The target is a MarR family transcriptional regulator from Xanthomonadaceae.

Target sequence: MRVQNETPGVPASGCSCHRLRKIARLMTQRYDRALAPAGINVNQYAILRHARGQPQTVGALARSLGMERSTLSRDLGHLVAAGWVCLQRDPDDARQRRVEMRPAGDAVLRVAEPLWRATQLQIEALMGVDEVGRLHAVLDRATRTLAA

Starting minibinder: GDVEEFFDFLFRFLAAMAKIVLKAIAPADKDEDDKKKKKKIFKKQRKEFRKVAKRFFKRYGKKFGNKYSKLARREFKEIFEEMEDVLDDIVKQ

Modelled complex:
Amino acid sequence: MRVQNETPGVPASGCSCHRLRKIARLMTQRYDRALAPAGINVNQYAILRHARGQPQTVGALARSLGMERSTLSRDLGHLVAAGWVCLQRDPDDARQRRVEMRPAGDAVLRVAEPLWRATQLQIEALMGVDEVGRLHAVLDRATRTLAA
Amino acid sequence: GDVEEFFDFLFRFLAAMAKIVLKAIAPADKDEDDKKKKKKIFKKQRKEFRKVAKRFFKRYGKKFGNKYSKLARREFKEIFEEMEDVLDDIVKQ
């Protein structure tokens, strides 16, 4: 027998997707608020962090971020406009573009990293270090299982 | 609560430091004396933050346990080193 919480005013969901979207929204709000002084949101921070180092094709970067290519292309347009990255023609395939970090992007990323770290510390203080570790482990296992 | 108040302080402090660093790297800022002043302000603020962090762990270390306290001390060190490195790089240009 399965009994769901049906009391008005108390949200309940048996749907894993809904639960994940809810916590993702709450986490995003915290990171975006913390990163705002650097002029960057958490999605942009993640893109710059993954773009650091050697230039990558847009496709490779999308894969490492777990993003749809079309969504990444749109977000990259904003990062190009900000002067944080540029798109270079792939020397091995003219149909592909490589994402290159610009000095301004590196500088913003370095300013944002401490804000990001402080947010991690806040979440760990609120949830507990062990509980965050268990959350990460479950999410990593789910990602591996469902990515096949 | 007291933990929430500390993080409010930390985020306000880091926001102020971020503004100092971003203004120092702005393309329109070409005043070398102004960059040196910003670096001095940062070093003074770093010293002040160390006092606040020390007080925080003295007061709240027992509540969090050893695992969190060890993590937080490491992360505070990283936070300051990262921002100081950015300012050092700017002044050397």
């Amino acid at each position: 027998m399965r009994v769901q919480n049906e009391t008005p005013g108390v949200p309940a969901s048996g749907c894993s997707c809904h639960r994940l979207r809810k916590i993702a929204r709450l986490m995003t709000q915290r990171y975006d608020r913390a990163l705002a002084p650097a002029g960057i949101n958490v999605n942009q921070y993640a893109i710059l962090r993954h773009a650091r180092g050697q230039p990558q094709t847009v496709g490779a970067l999308a894969r490492s971020l777990g993003m749809e290519r079309s969504t990444l292309s749109r977000d990259l347009g904003h990062l190009v406009a900000a002067g944080w990255v540029c798109l270079q023609r792939d020397p091995d395939d003219a149909r592909q573009r490589r994402v290159e970090m610009r000095p301004a992007g590196d500088a913003v990323l370095r300013v944002a990293e401490p804000l990001w770290r402080a947010t991690q510390l806040q979440i760990e203080a609120l949830m507990g270090v062990d509980e965050v570790g268990r959350l990460h482990a479950v999410l990593d296992r789910a990602t591996r299982t469902l990515a096949a | 609560g007291d933990v929430e108040e500390f993080f409010d302080f930390l985020f306000r402090f880091l926001a102020a430091m971020a503004k100092i660093v971003l203004k120092a790297i702005a393309p329109a800022d070409k005043d070398e004396d102004d960059k040196k002043k910003k670096k001095k302000i940062f070093k003074k603020q770093r010293k002040e933050f160390r006092k606040v962090a020390k007080r925080f762990f003295k007061r709240y270390g027992k509540k969090f346990g050893n695992k969190y306290s060890k993590l937080a001390r490491r992360e505070f060190k990283e936070i300051f080193e990262e921002m100081e490195d950015v300012l050092d790089d700017i002044v050397k240009q």

Nothing here is measured in a lab: the structures are computed predictions, and so is the verdict on each change.

## Step 1: Two alanines and a glutamate

What does A18->K/A72->F/E78->L do to the binder? A18, on helix 1, grazes target V111 and L115. On helix 3, A72 grazes target L121 and E78 makes no steady contact.

Result: Predicted affinity decreases sharply, and the starting design remains the baseline. The complex cannot be modelled confidently, so any cause is a guess, though larger side chains may not fit where the alanines sit.

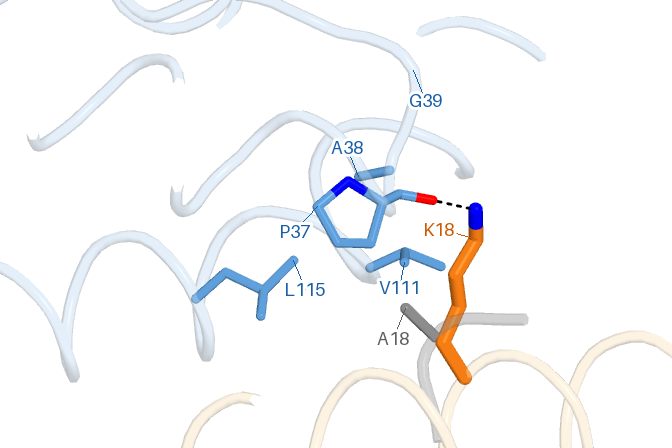
A18->K near target P37, V111 and L115, with the old side chain gray, the new one orange and target residues blue. In every panel, a dashed line is a polar contact in that particular model; some don't hold up in repeat predictions, and the text doesn't count them.

## Step 2: Rearranging the aromatics

How does F7->H/L22->Y/Y68->K fare? F7 rests on target L121, Q122 and A125, and L22 on target A38 and V111. Y68 hydrogen-bonds to the target's L121 backbone and lies against L121, E124, A125 and V129.

Result: The modelled interface deteriorates. H7 keeps only target Q122, Y22 only target A38, and K68 has no steady partner. Reduced hydrophobic coverage is the likely cost.

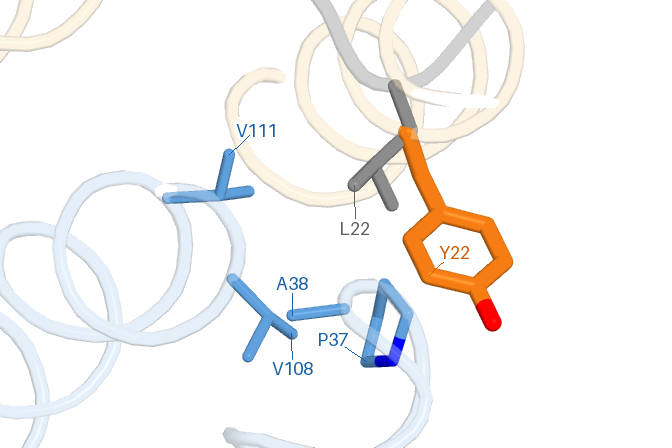
L22->Y beside target P37, A38, V108 and V111.

## Step 3: The end of helix 3

What follows from M83->Y/K92->N? M83 sits against target P114, while K92 has no steady contact.

Result: The design is predicted to bind more tightly and becomes the baseline. Y83 covers target P114 and V111 and hydrogen-bonds to the V111 backbone. N92 stays out of the interface, so tyrosine, combining a ring for packing with a hydroxyl, is the likelier contributor.

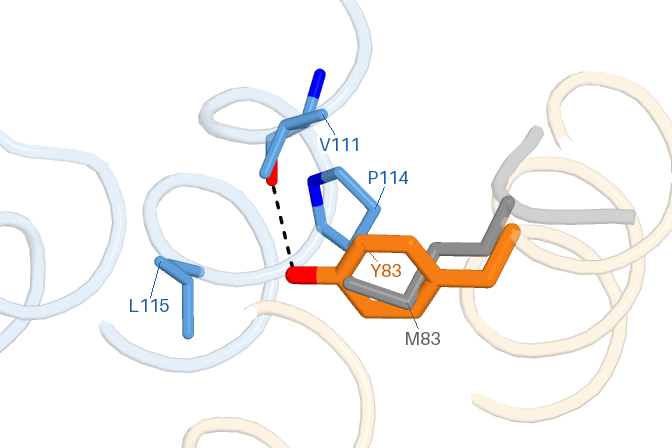
M83->Y with target V111, P114 and L115.

## Step 4: Along helix 3

How does the complex respond to Y68->E/A72->L/I79->A? Y68 and A72 both lean on target L121, and I79 spans target P114, R117 and A118.

Result: Predicted affinity decreases. E68 and L72 make no steady contacts, and A79 retains only target P114. Uncovering target L121 may matter, but the three effects cannot be separated.

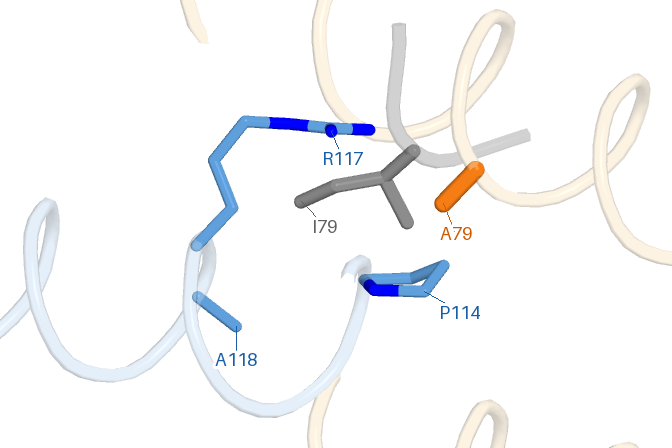
I79->A facing target P114, R117 and A118.

## Step 5: Small residues on helix 1

What is the effect of V3->Q/A15->G? V3 only brushes target A125, and A15 nestles against target P37.

Result: The pair is predicted to destabilize the complex. Q3 settles onto target A125, but G15 hardly reaches P37. Glycine is the likelier culprit, since it removes a packing methyl group and tends to loosen helices.

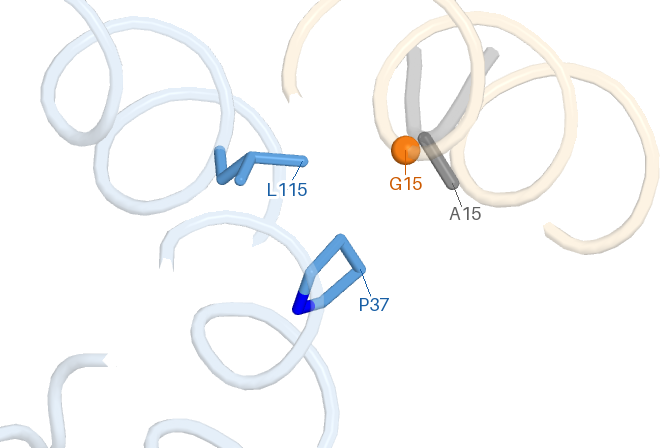
A15->G next to target P37 and L115.

## Step 6: Three polar side chains

What about V3->Q/I79->S/E81->K? V3 again starts at the edge of target A125, I79 covers target P114, R117 and A118, and E81 has no steady partner.

Result: The modelled interface improves, and all three substitutions join the baseline. Q3 packs against target A125 and hydrogen-bonds to its backbone, S79 hydrogen-bonds to target R117, and K81 makes no steady contact. The new polar bonds may explain the gain, though neither is tested alone. Q3's presence here adds to the suspicion of glycine in step 5.

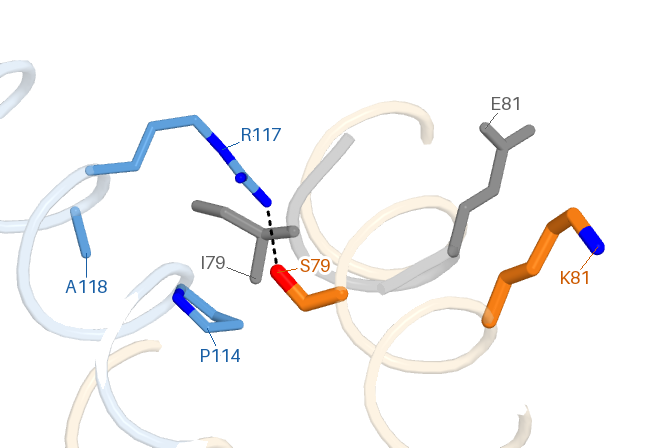
I79->S and E81->K, with target P114, R117 and A118.

## Step 7: A leucine and two glutamates

Does L22->V/E78->V/E82->Q make a difference? L22 contacts target A38 and V111. E78 skims target R117, while E82 forms a salt bridge with it and touches target P114.

Result: Predicted affinity is essentially unchanged, so the baseline stays. V22 loses target V111, and Q82 keeps P114 without the bridge. Binder I25 gains target A104 and V108, which perhaps compensates.

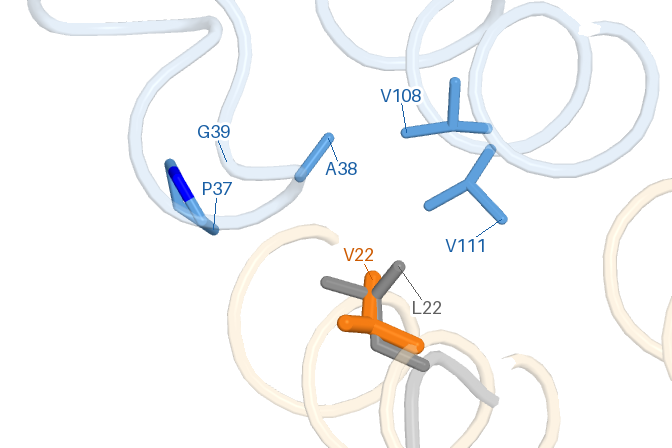
L22->V among target P37, A38, G39, V108 and V111.

## Step 8: A leucine and two salt bridges

Where does L14->S/E75->M/D89->G lead? L14 lies on target P114 and L115. E75 pairs with target R117 and touches L121, and D89 pairs with target R110.

Result: This variant is far inferior by the score. M75 spreads over target P114, R117, A118 and L121, but S14 scarcely reaches L115 and G89 makes no steady contact. Binder E78 picks up target R117 as S79 and E82 let go. The added packing apparently cannot offset the lost leucine and salt bridges.

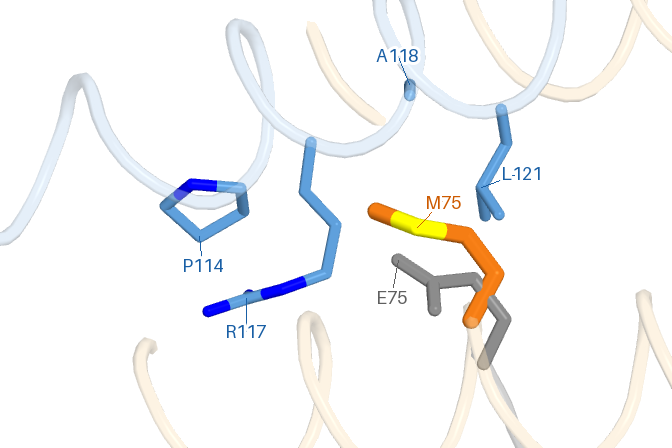
E75->M against target P114, R117, A118 and L121.

## Step 9: Hydrophobic swaps on helix 1

How does F7->L/L22->Y/I25->L compare with the baseline? F7 covers target L121, Q122 and A125, L22 meets target A38 and V111, and I25 touches target A107.

Result: The design is predicted to bind more weakly. L25 adds target V108, but L7 loses A125 and Y22 trades V111 for G39. Binder S79 and E82 also lose their bonds to target R117. As in step 2, both the phenylalanine replacement and the tyrosine may fit poorly.

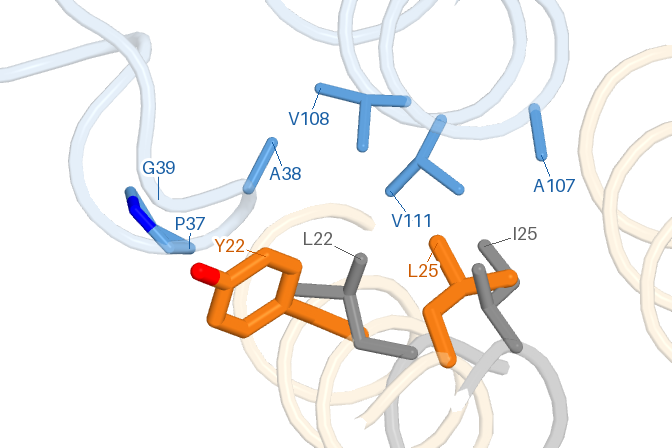
L22->Y and I25->L near target A38, G39, A107, V108 and V111.

## Step 10: Both ends of helix 1

What happens with Q3->L/F7->H/I25->A? Q3 hydrogen-bonds to the backbone of target A125, F7 packs beside it on target L121, Q122 and A125, and I25 meets target A107.

Result: The modelled interface deteriorates badly. L3 still touches target A125 but cannot make the side-chain hydrogen bond, H7 holds only Q122, and A25 loses contact. Binder L14 also slips off target L115, suggesting that loosening both ends unsettles the helix's middle.

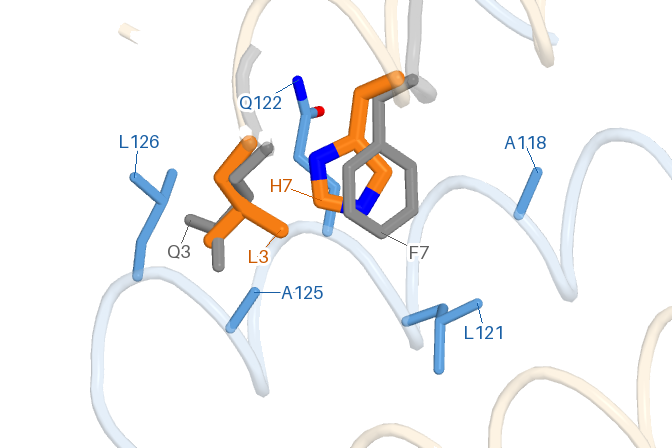
F7->H and Q3->L alongside target A118, L121, Q122, A125 and L126.

## Step 11: The middle of the interface

What comes of L14->I/A18->Y/S79->D? L14 contacts target P114 and L115, A18 sits on target P37, and S79 hydrogen-bonds to target R117.

Result: Predicted affinity decreases steeply. I14 keeps both partners and D79 forms a salt bridge with target R117, but Y18 leaves P37 for V111 and P114. Binder L22 loses target A38, and I25 loses target A107. A bulky ring at 18 may be prying this part of helix 1 away.

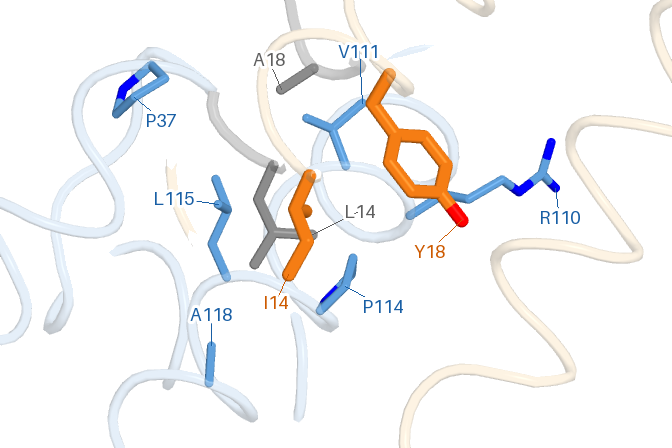
L14->I and A18->Y among target P37, V111, P114 and L115.

## Step 12: Three larger or branched hydrophobes

What does I25->L/E75->I/V86->Y bring? I25 touches target A107, E75 bridges to target R117 while resting on L121, and V86 lies against target R110.

Result: The combination is inferior by the score. L25 keeps target A107 and Y86 reaches both A107 and R110, but I75 holds only L121. Target R117 loses its bonds to binder positions 75 and 79, as in step 8, which plausibly outweighs the extra packing.

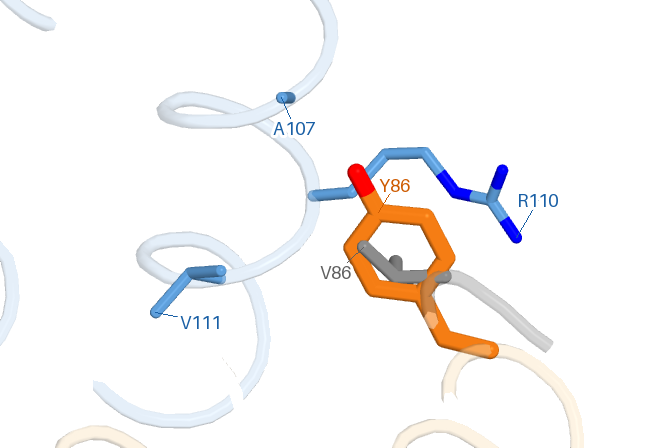
V86->Y beside target A107, R110 and V111.

## Step 13: Trading rings and charges

How does F11->E/D89->Y play out? F11 sits among target A34, A118, T119 and Q122, and D89 forms a salt bridge with target R110.

Result: The changes are predicted to destabilize the complex severely. E11 finds a salt bridge with target R33 but gives up the ring's packing, while Y89 merely grazes target P103 and R110. One new charge pair probably cannot repay an emptied hydrophobic site and a broken bridge.

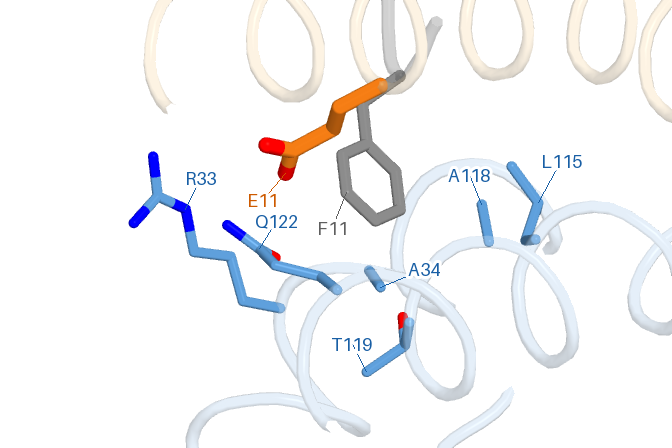
F11->E with target R33, A34, A118, T119 and Q122.

## Step 14: Position 22 and helix 2

What is the outcome of L22->M/F42->A/F56->Y? L22 contacts target A38 and V111, while F42 and F56, on helix 2, have no steady target contact.

Result: Predicted affinity increases, making this the new baseline. M22 keeps both partners and adds target V108, and binder I25 gains target A104. Flexible methionine seems to fill this nonpolar patch better than leucine, valine or tyrosine, although the helix 2 substitutions could contribute indirectly.

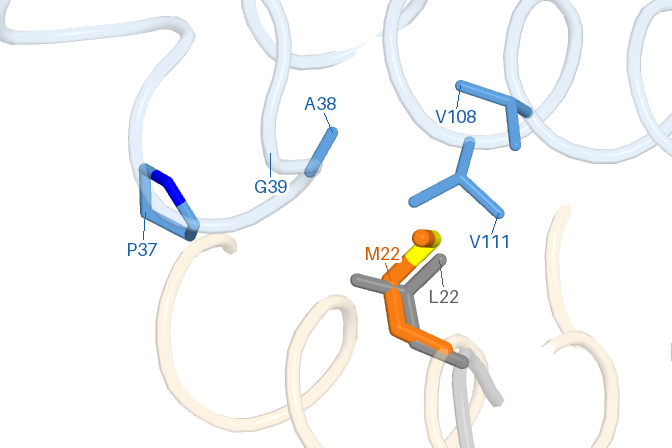
L22->M amid target P37, A38, G39, V108 and V111.

## Step 15: Around the target's prolines

What does L14->Q/A18->L/Y83->D do? L14 rests on target P114 and L115, A18 on target P37, and Y83 on target V111 and P114, with a hydrogen bond to the V111 backbone.

Result: The design is predicted to bind much more weakly, and the baseline stands. With no reliable model of the complex, the new contacts are unknown. Polar groups facing a nonpolar surface and crowding at 18 are both plausible causes.

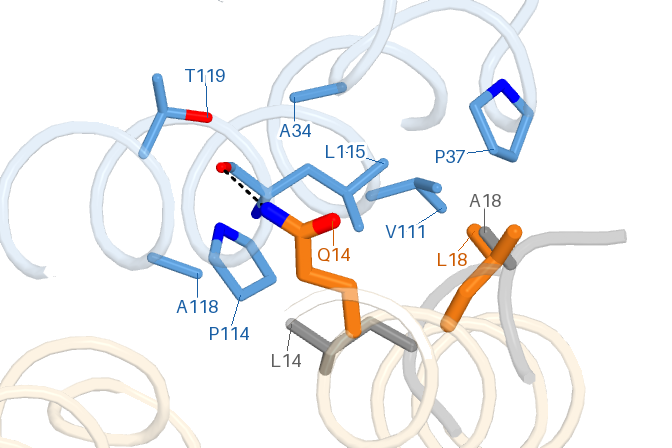
L14->Q and A18->L near target P37, V111, P114 and L115.

## What the predictions favor

The best design comes from step 14 and carries V3->Q/L22->M/F42->A/F56->Y/I79->S/E81->K/M83->Y/K92->N. It is far superior to the start by the score, and its interface is modelled with confidence.

Final sequence: GDQEEFFDFLFRFLAAMAKIVMKAIAPADKDEDDKKKKKKIAKKQRKEFRKVAKRYFKRYGKKFGNKYSKLARREFKESFKEYEDVLDDIVNQ

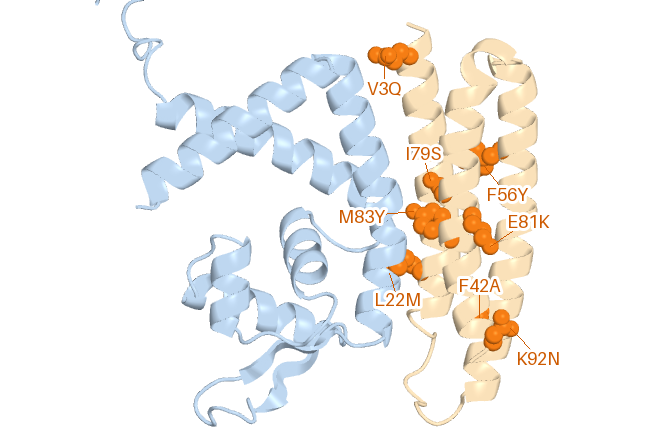
The whole final complex, with the target pale blue, the binder pale orange and side chains that differ from the start as orange spheres.

Because substitutions always come in groups, each preference is an inference. On binder helix 1, the predictions favor a hydrophobic stripe: phenylalanines at 7 and 11 around target A118 to A125, leucine at 14 on target P114 and L115, and methionine at 22 with isoleucine at 25 around target A104 to V111. Alanines at 15 and 18 suit the close approach to target P37.

Hydrogen bonds to the target backbone appear useful, from binder Q3 to A125 and from binder Y83 to V111. On helix 3, acids complement the target's arginines: binder E75, E78 and E82 pair with R117, and D89 with R110. The E82 bridge looks dispensable, and binder S79 ends up packing against target P114 without its earlier hydrogen bond.

The predictions argue against bulk at binder position 18, glycine at 15, tyrosine at 22, polar residues at 7, 11 or 14, and giving up the acids at 75 and 89 for uncharged side chains.